# Nanobody mutations at a helical site on a bacterial low-complexity protein

A cysteine, sitting next to a histidine in a short helix, marked the site studied here. Around it lay a leucine, another histidine and several acidic side chains. The target was a bacterial low-complexity protein, possibly a single domain of it, and the binder was a 120-residue nanobody. All structures and binding effects were computed, and none has been checked by experiment.

Target sequence: MPTPRIIDDGAYHCLRLADFEGFHEHIANRATVDFSNSDLRGVDLRAIDPRKVILRGAYLRDADLRGLDLRDAELEGCSLRHAQVSGTFFPANVSPQEIQNSVEYGTRVRTTDG

Starting nanobody: QVQLQESGGGSVQAGGSLRLSCVASGSIFRIILMDWYRQAPGKQRELVAGINRELNSLYGDFVKGRFTISRDNAKNTVYLQMDSLKPEDTAVYYCAAHIKTGSGPPEQYWGHGTQVTVSS

Backbone model:
């Protein structure tokens, strides 16, 4: 089983620690941060700007995504078991059924290139 | 203008304990994060533990409860208590910190490392 990455990035560390002030200080002058394939389980992600944070393959079990606009995000390979997704907008290349399956069973999200 | 100085490394038999310390000094407005990393010969550097100013901490998966990070904000010091040490823990241990020196974003600073050797 692959193990989620712990990455060497202060924004990532702060976010995992629920240190949103520190997170925003680290991200203030950055165009993007790469959290792909990283361990974000149980993390409150409501403070992120999804256009700045790359989430491809991220482990999002029990994460809080409520109200986020993810329509421009890349979610291929993410796992969402028990994530909170009320009011979350998902990209058009991911079906509602794919999201529901991932939230309920933890399957990895499969996107279409279409 | 910012220096990180580790201490407390050394040699110990398997099952033993060590306590590492790292003091940050210089032109410091605020220390956001203090971290411990390690690097064994031929391996990539990996996070051991990190701690923020509010004393919330995170650990690398390999720690499995054997190490404890702590921080004294008044002394700008981070500690790593390492218990139940295994030969696999042999590495150079580096202190790192994300520090604001002024109005700009935090920058990452590194210590020079301290050797930990665990013999069987």
């Amino acid at each position: 089983m692959p193990t989620p990455r712990i990455i060497d990035d202060g924004a990532y560390h702060c976010l995992r620690l629920a240190d949103f002030e520190g997170f925003h200080e680290h991200i203030a002058n950055r165009a993007t941060v790469d959290f792909s394939n990283s361990d974000l389980r149980g993390v409150d992600l409501r403070a992120i700007d999804p256009r700045k944070v790359i989430l491809r393959g991220a482990y999002l079990r029990d994460a809080d995504l409520r109200g986020l606009d993810l329509r421009d995000a890349e979610l291929e390979g993410c796992s969402l078991r028990h994530a909170q997704v009320s009011g979350t907008f998902f990209p058009a290349n991911v079906s509602p059924q794919e999201i529901q399956n991932s939230v309920e069973y933890g399957t990895r999200v499969r996107t279409t290139d279409g | 203008q910012v220096q990180l100085q580790e201490s407390g490394g050394g040699s110990v038999q398997a099952g033993g304990s060590l306590r590492l310390s790292c003091v940050a000094s210089g032109s410091i407005f605020r220390i956001i994060l203090m971290d411990w990393y390690r690097q064994a010969p031929g391996k990539q550097r990996e996070l051991v533990a990190g701690i923020n100013r509010e004393l919330n901490s995170l650990y690398g998966d390999f720690v499995k409860g054997r190490f404890t990070i702590s921080r004294d904000n008044a002394k700008n010091t981070v500690y790593l208590q390492m218990d139940s040490l295994k030969p696999e823990d042999t590495a150079v241990y580096y202190c790192a910190a994300h520090i604001k020196t002024g109005s700009g974003p935090p920058e990452q600073y590194w210590g020079h490392g301290t050797q930990v050797t665990v013999s069987s």

Residues are numbered sequentially along each chain, not by an antibody scheme. All mutations were in the nanobody, and each mutant was made from and compared with the best design so far, called the template.

## 1. Arg30Tyr and Asn52Leu

Arg30Tyr with Asn52Leu greatly reduced predicted binding. In the starting design, Arg30 in CDR1 formed a salt bridge with target Glu25, while Asn52 in CDR2 lay against target Leu17 and hydrogen-bonded to Asp19. Tyrosine lacks the charge and leucine the polar group for these bonds, but the mutant could not be placed reliably, so the cause remained uncertain.

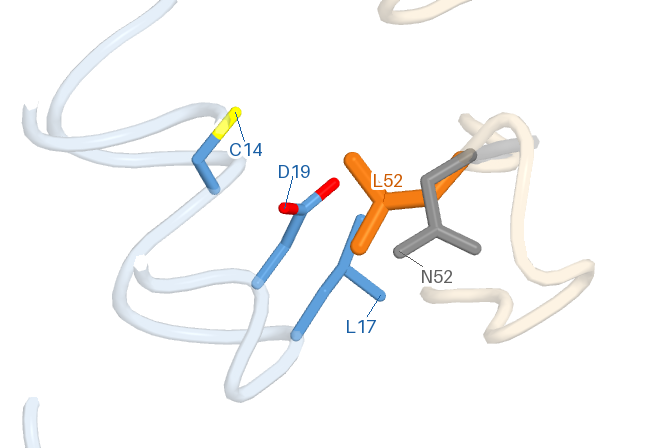
Asn52Leu overlaid on the earlier pose near target Cys14, Leu17 and Asp19, with the old side chain gray, the new one orange and target residues blue. Only one of the repeated predictions is pictured each time, with dashes for its possible hydrogen bonds; the text counts only contacts that most of the models share.

## 2. Asp35Tyr and Gly50Pro

Predicted binding was improved by Asp35Tyr and Gly50Pro. In CDR1, Asp35 had only grazed target His13, whereas the tyrosine ring packed against it. In CDR2, proline met target Leu17 where glycine had made no stable contact. Binder Lys100 also gained a salt bridge to Glu25. Together these apparently outweighed the packing lost by binder Tyr37, Leu47 and Leu58, and the mutant became the template.

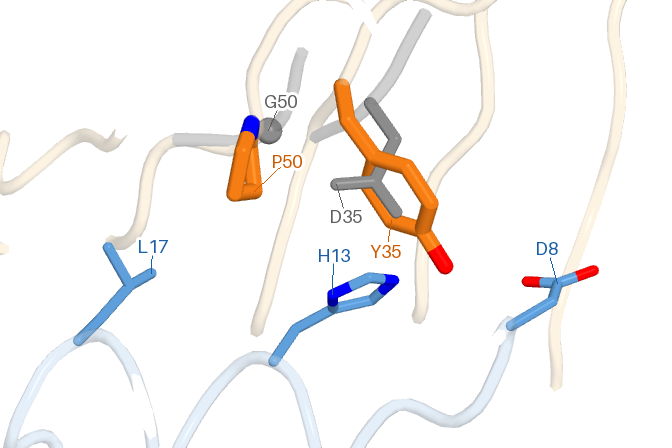
Asp35Tyr and Gly50Pro with target Asp8, His13 and Leu17.

## 3. Pro106Thr and Gln108Tyr

The CDR3 pair Pro106Thr and Gln108Tyr was predicted to impair binding severely. Pro106 had rested on target Glu25 and His26, but threonine kept only His26. Tyr108 leaned on target Asp8 without the hydrogen bond glutamine had made. Although binder Leu58 regained Leu17, Lys100 lost its salt bridge, suggesting a poorer fit to the acidic residues.

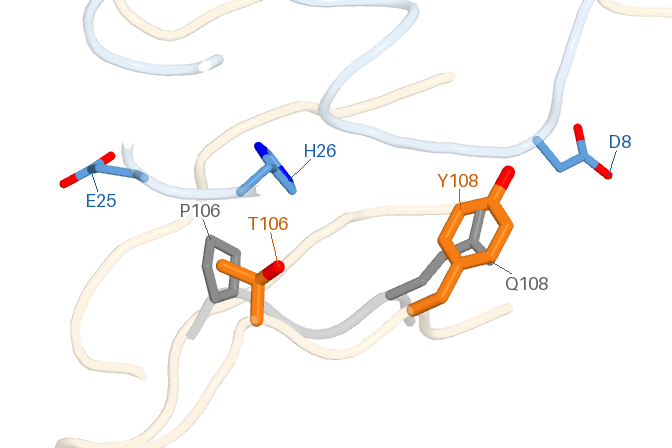
Pro106Thr and Gln108Tyr with target Asp8, Glu25 and His26.

## 4. Asn52His and Asn56Thr

With Asn52His and Asn56Thr, both in CDR2, predicted binding fell sharply. Asn52 had packed against and hydrogen-bonded to target Asp19, while Asn56 only brushed Leu17. No dependable pose emerged, though a histidine ring may have been too bulky for position 52.

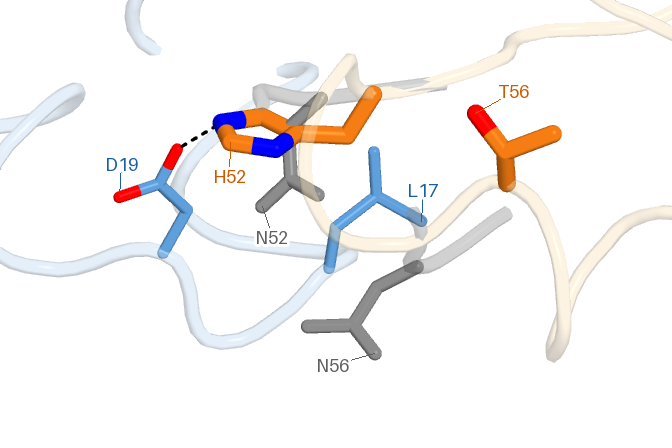
Asn52His and Asn56Thr with target Leu17 and Asp19.

## 5. Asn52Arg and Asn56Gln

The mutant carrying Asn52Arg and Asn56Gln was predicted to bind far more weakly. Arginine could in principle have replaced the hydrogen bond to target Asp19 with a salt bridge, and glutamine lengthened a side chain at the edge of Leu17. The complex was too uncertain to show either contact.

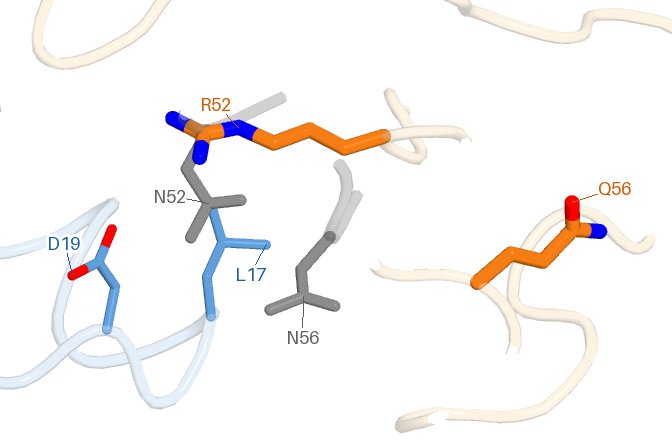
Asn52Arg and Asn56Gln overlaid on the earlier pose near target Leu17 and Asp19.

## 6. Asn52Lys and Pro105His

Asn52Lys with Pro105His strongly reduced predicted binding. Pro105 in CDR3 had made only marginal contact with target Asn29, though its ring may have shaped the loop. No clear binding mode was found. As with arginine, a long positive side chain facing Asp19 was not enough to secure one.

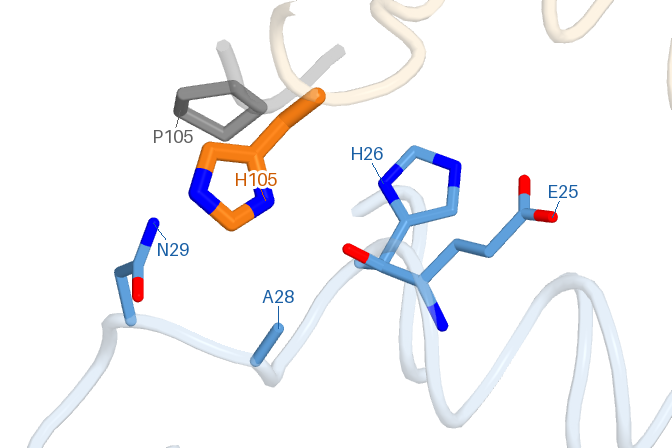
Pro105His with target Glu25, His26, Ala28 and Asn29.

## 7. Asn52Tyr and His98Tyr

Introducing Asn52Tyr and His98Tyr was predicted to impair binding greatly. Asn52 had engaged target Asp19, and His98 in CDR3 had fitted against Gly10 and His26. Larger rings may have crowded both spots, but without a trustworthy pose this remained an inference.

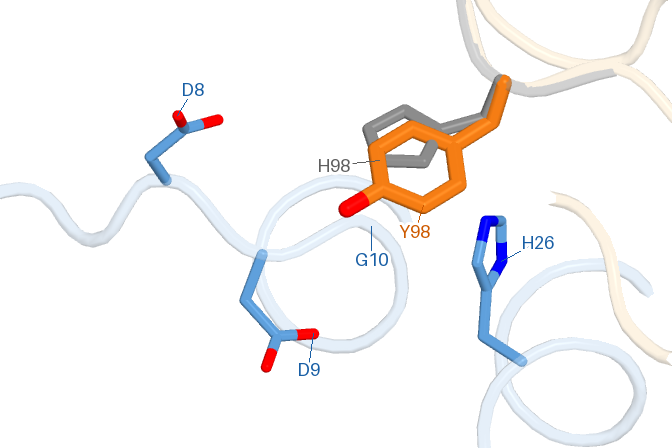
His98Tyr overlaid on the earlier pose near target Asp8, Asp9, Gly10 and His26.

## 8. Asn52Ser and Glu54Asn

Asn52Ser and Glu54Asn, both in CDR2, gave a mutant predicted to bind more tightly. Serine gave up the hydrogen bond to target Asp19 but nestled against both Asp19 and Leu17. Asn54 lightly touched Leu17 and Ala18, where glutamate had made no lasting contact. Binder Asn56 and Leu58 now packed on Leu17, and Asn56 also hydrogen-bonded to its backbone, while His98 left Gly10 and Gln108 lost its bond to Asp8.

A smaller residue at 52 and one less negative charge near Asp19 plausibly let the loop settle closer. This mutant became the template.

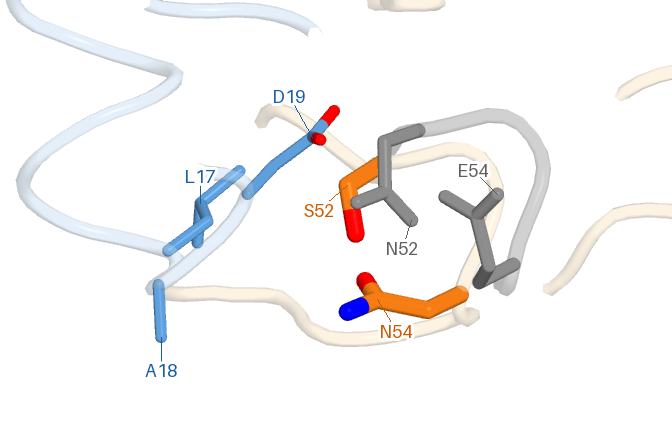
Asn52Ser and Glu54Asn with target Leu17, Ala18 and Asp19.

## 9. Leu33Arg and Ser52Asp

Predicted binding was greatly reduced by Leu33Arg and Ser52Asp, and the pose became unreliable. Leu33 in CDR1 had covered target Gly10, His13 and Cys14, a patch probably ill suited to a long, charged side chain. Aspartate replaced the serine beside Leu17 and Asp19, risking repulsion from the latter. Either could have been responsible.

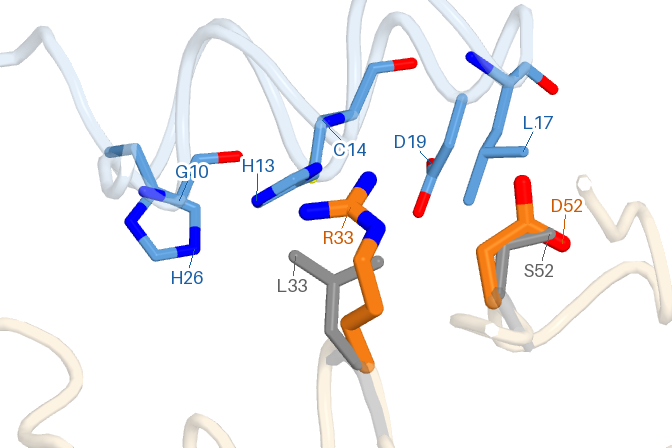
Leu33Arg and Ser52Asp overlaid on the earlier pose near target Gly10, His13, Cys14, Leu17, Asp19 and His26.

## 10. Arg53Gln and His98Ser

The combination of Arg53Gln and His98Ser was predicted to improve binding. Despite its complementary charge, Arg53 in CDR2 had scarcely reached target Asp19, whereas glutamine packed against it and formed a hydrogen bond. Ser98 exchanged histidine's packing on target His26 for a hydrogen bond. Shorter polar groups seemed better placed at both positions, and the pair was carried into the template.

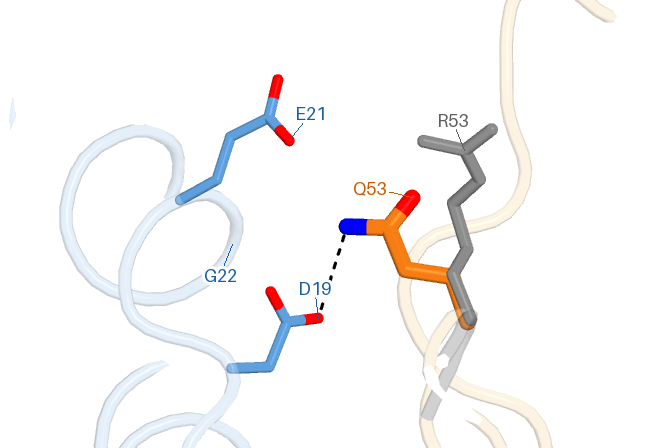
Arg53Gln with target Asp19, Glu21 and Gly22.

## 11. Ile32Val and Tyr35Trp

Ile32Val and Tyr35Trp in CDR1 reduced predicted binding. Valine retained isoleucine's contact with target His26. Tryptophan stayed on His13 and hydrogen-bonded to Asp8, while binder Tyr37 lost its own bond to Asp8. Binder Leu47 and Pro50 gained packing, but Ser52 lost its packing on Leu17 and Gln53 on Asp19, so the larger ring may have shifted the fit at CDR2's expense.

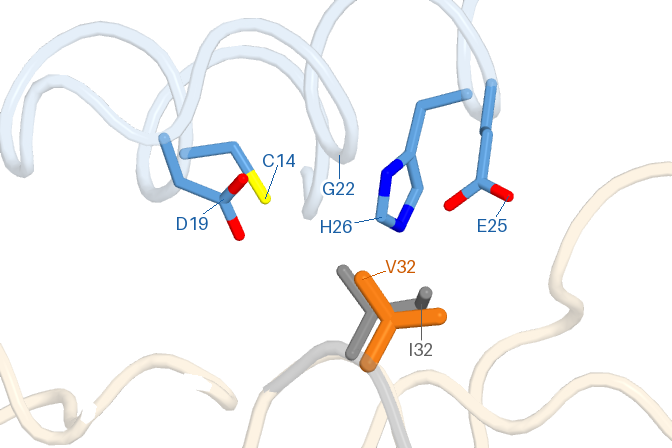
Ile32Val with target Cys14, Asp19, Gly22, Glu25 and His26.

## 12. Ile32Gly and Lys100Arg

The Ile32Gly and Lys100Arg mutant was predicted to bind more weakly. Glycine left no side chain to meet target His26, and binder Ser98 lost its bond to that residue. In CDR3, arginine preserved lysine's salt bridge to Glu25 but not its packing. Binder Gln53 also stopped packing on Asp19, so the cost was probably spread over several contacts.

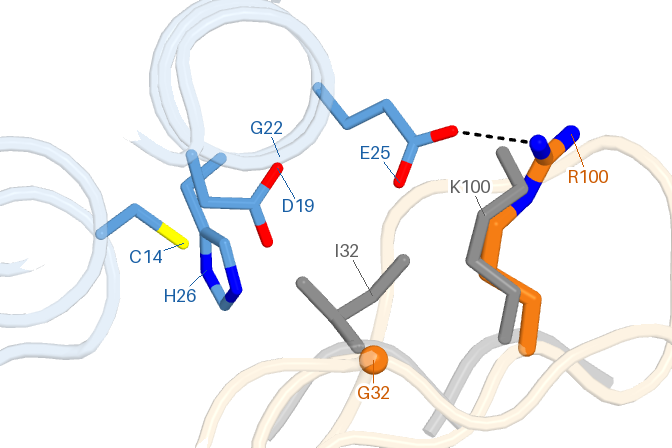
Ile32Gly and Lys100Arg with target Cys14, Asp19, Gly22, Glu25 and His26.

## 13. Arg30Ser and Tyr35Asp

Arg30Ser together with Tyr35Asp was predicted to impair binding substantially. The template's Arg30 formed salt bridges with target Glu21 and Glu25, and serine reached neither. Aspartate hardly met His13, where tyrosine had packed. Binder Leu33 also lost Cys14, and Gln53 its packing on Asp19. New contacts from framework residues Tyr37 and Leu47 evidently did not compensate.

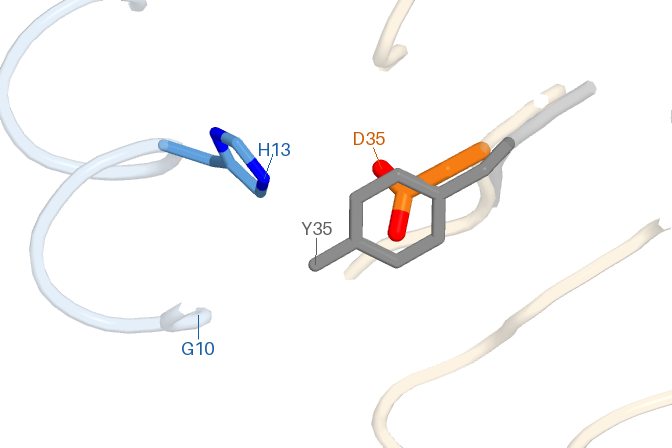
Tyr35Asp with target Gly10 and His13.

## 14. Asn54Val and Ser57Lys

Predicted binding dropped steeply with Asn54Val and Ser57Lys in CDR2. In this template, Asn54 hydrogen-bonded to the backbone of target Leu17 and Ala18. Valine has no side-chain group for such bonds and made no stable contact. Position 57 only skimmed Leu17 as either residue, making the lost bonds the likelier cause.

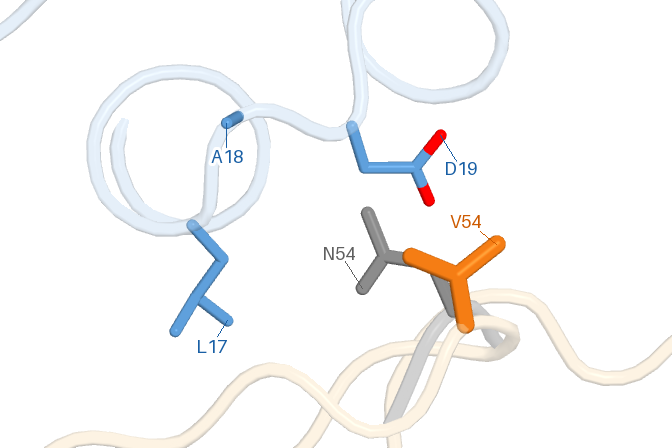
Asn54Val with target Leu17, Ala18 and Asp19.

## 15. Ile32Thr and Ser98Asp

After Ile32Thr and Ser98Asp, predicted binding was essentially unchanged. Threonine kept isoleucine's packing on target His26 and added a hydrogen bond, while aspartate traded serine's hydrogen bond to His26 for packing. Binder Arg30 and Pro50 gained packing, but Lys100 lost its salt bridge. These changes seemed to cancel, and the template was retained.

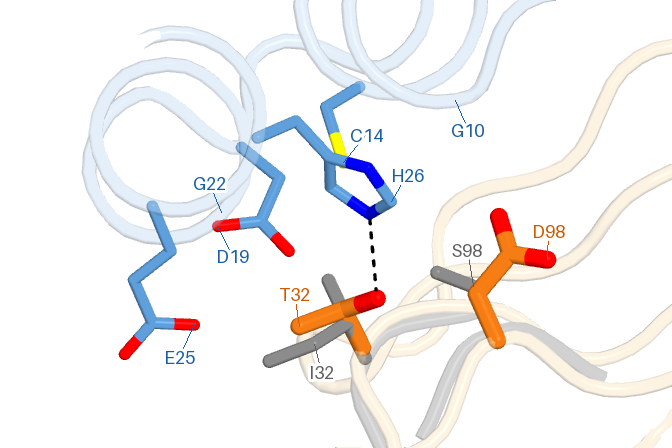
Ile32Thr and Ser98Asp with target Gly10, Cys14, Asp19, Gly22, Glu25 and His26.

## 16. Ile32Pro and Ser57Asn

Ile32Pro with Ser57Asn was predicted to impair binding. Proline still lay against target His26, and position 57 remained at the fringe of Leu17, so the direct contacts explained little. Binder Arg30, Leu33 and Asn54 gained packing, but Gln53 lost both its hydrogen bond and its packing with Asp19, perhaps because proline altered how the loops sat.

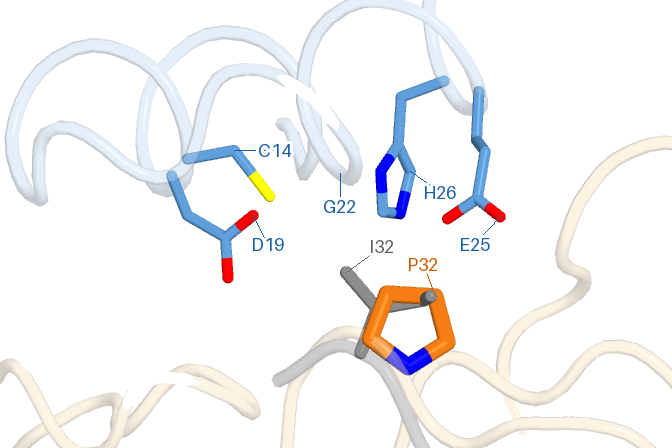
Ile32Pro with target Cys14, Asp19, Gly22, Glu25 and His26.

## 17. Tyr35Asp and Pro50Gly

Tyr35Asp and Pro50Gly, which restored two starting residues, reduced predicted binding. Packing on target His13 and Leu17 dwindled to glancing contact, although binder Gln108 recovered its bond to Asp8. This supported the joint value of the two rings without separating their contributions.

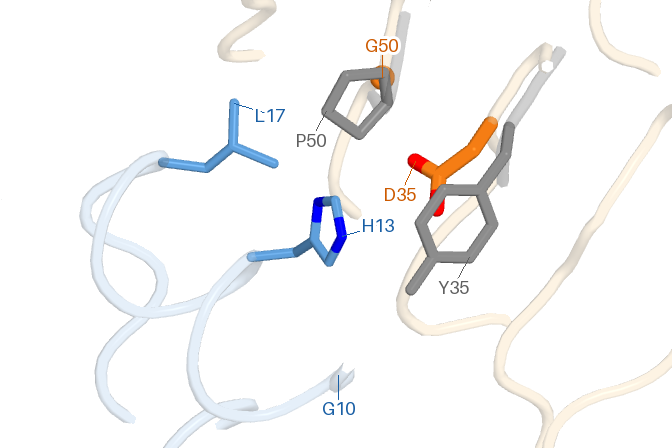
Tyr35Asp and Pro50Gly with target Gly10, His13 and Leu17.

## What the predictions favor for this target

The best design was mutant 10, carrying Asp35Tyr, Gly50Pro, Asn52Ser, Arg53Gln, Glu54Asn and His98Ser. Its interface was modelled with confidence, and it was predicted to bind far more tightly than the starting nanobody.

Final nanobody: QVQLQESGGGSVQAGGSLRLSCVASGSIFRIILMYWYRQAPGKQRELVAPISQNLNSLYGDFVKGRFTISRDNAKNTVYLQMDSLKPEDTAVYYCAASIKTGSGPPEQYWGHGTQVTVSS

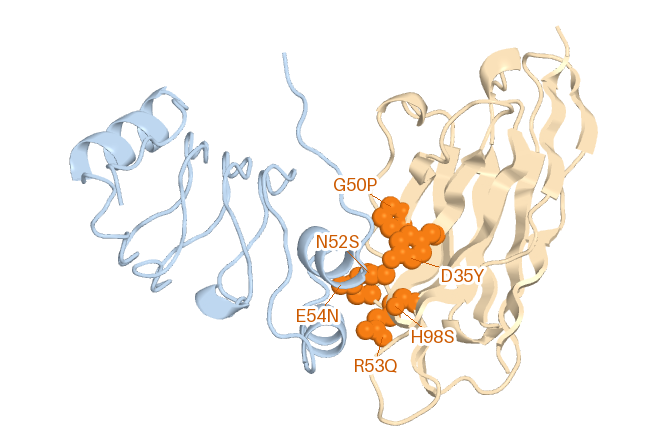
The final complex, with the target pale blue, the binder pale orange and side chains that differ from the start as orange spheres.

Because mutations came in pairs, preferences at single positions were inferred. The predictions favored nonpolar and aromatic cover for the target's helical face: binder Leu33 over Gly10, His13 and Cys14, Tyr35 on His13, and Pro50 and Leu58 on Leu17. Target His26 was best served by Ile32, Pro106 and a hydrogen bond from Ser98, although the pairing of Thr32 and Asp98 was tolerated.

Positive charge was favored at binder Arg30 and Lys100, opposite target Glu21 and Glu25, while Tyr37 hydrogen-bonded to Asp8. Around target Asp19, the models instead preferred neutral polar residues in CDR2: a small serine at 52, Gln53 bonding to Asp19, and Asn54 and Asn56 bonding to the neighboring backbone.

The predictions argued against bulky or charged residues at 52, arginine at 33 and valine at 54. They also disfavored removing the charge at 30, trading Tyr35 for aspartate or tryptophan, placing glycine, valine or proline at 32, and replacing Pro106 and Gln108 together.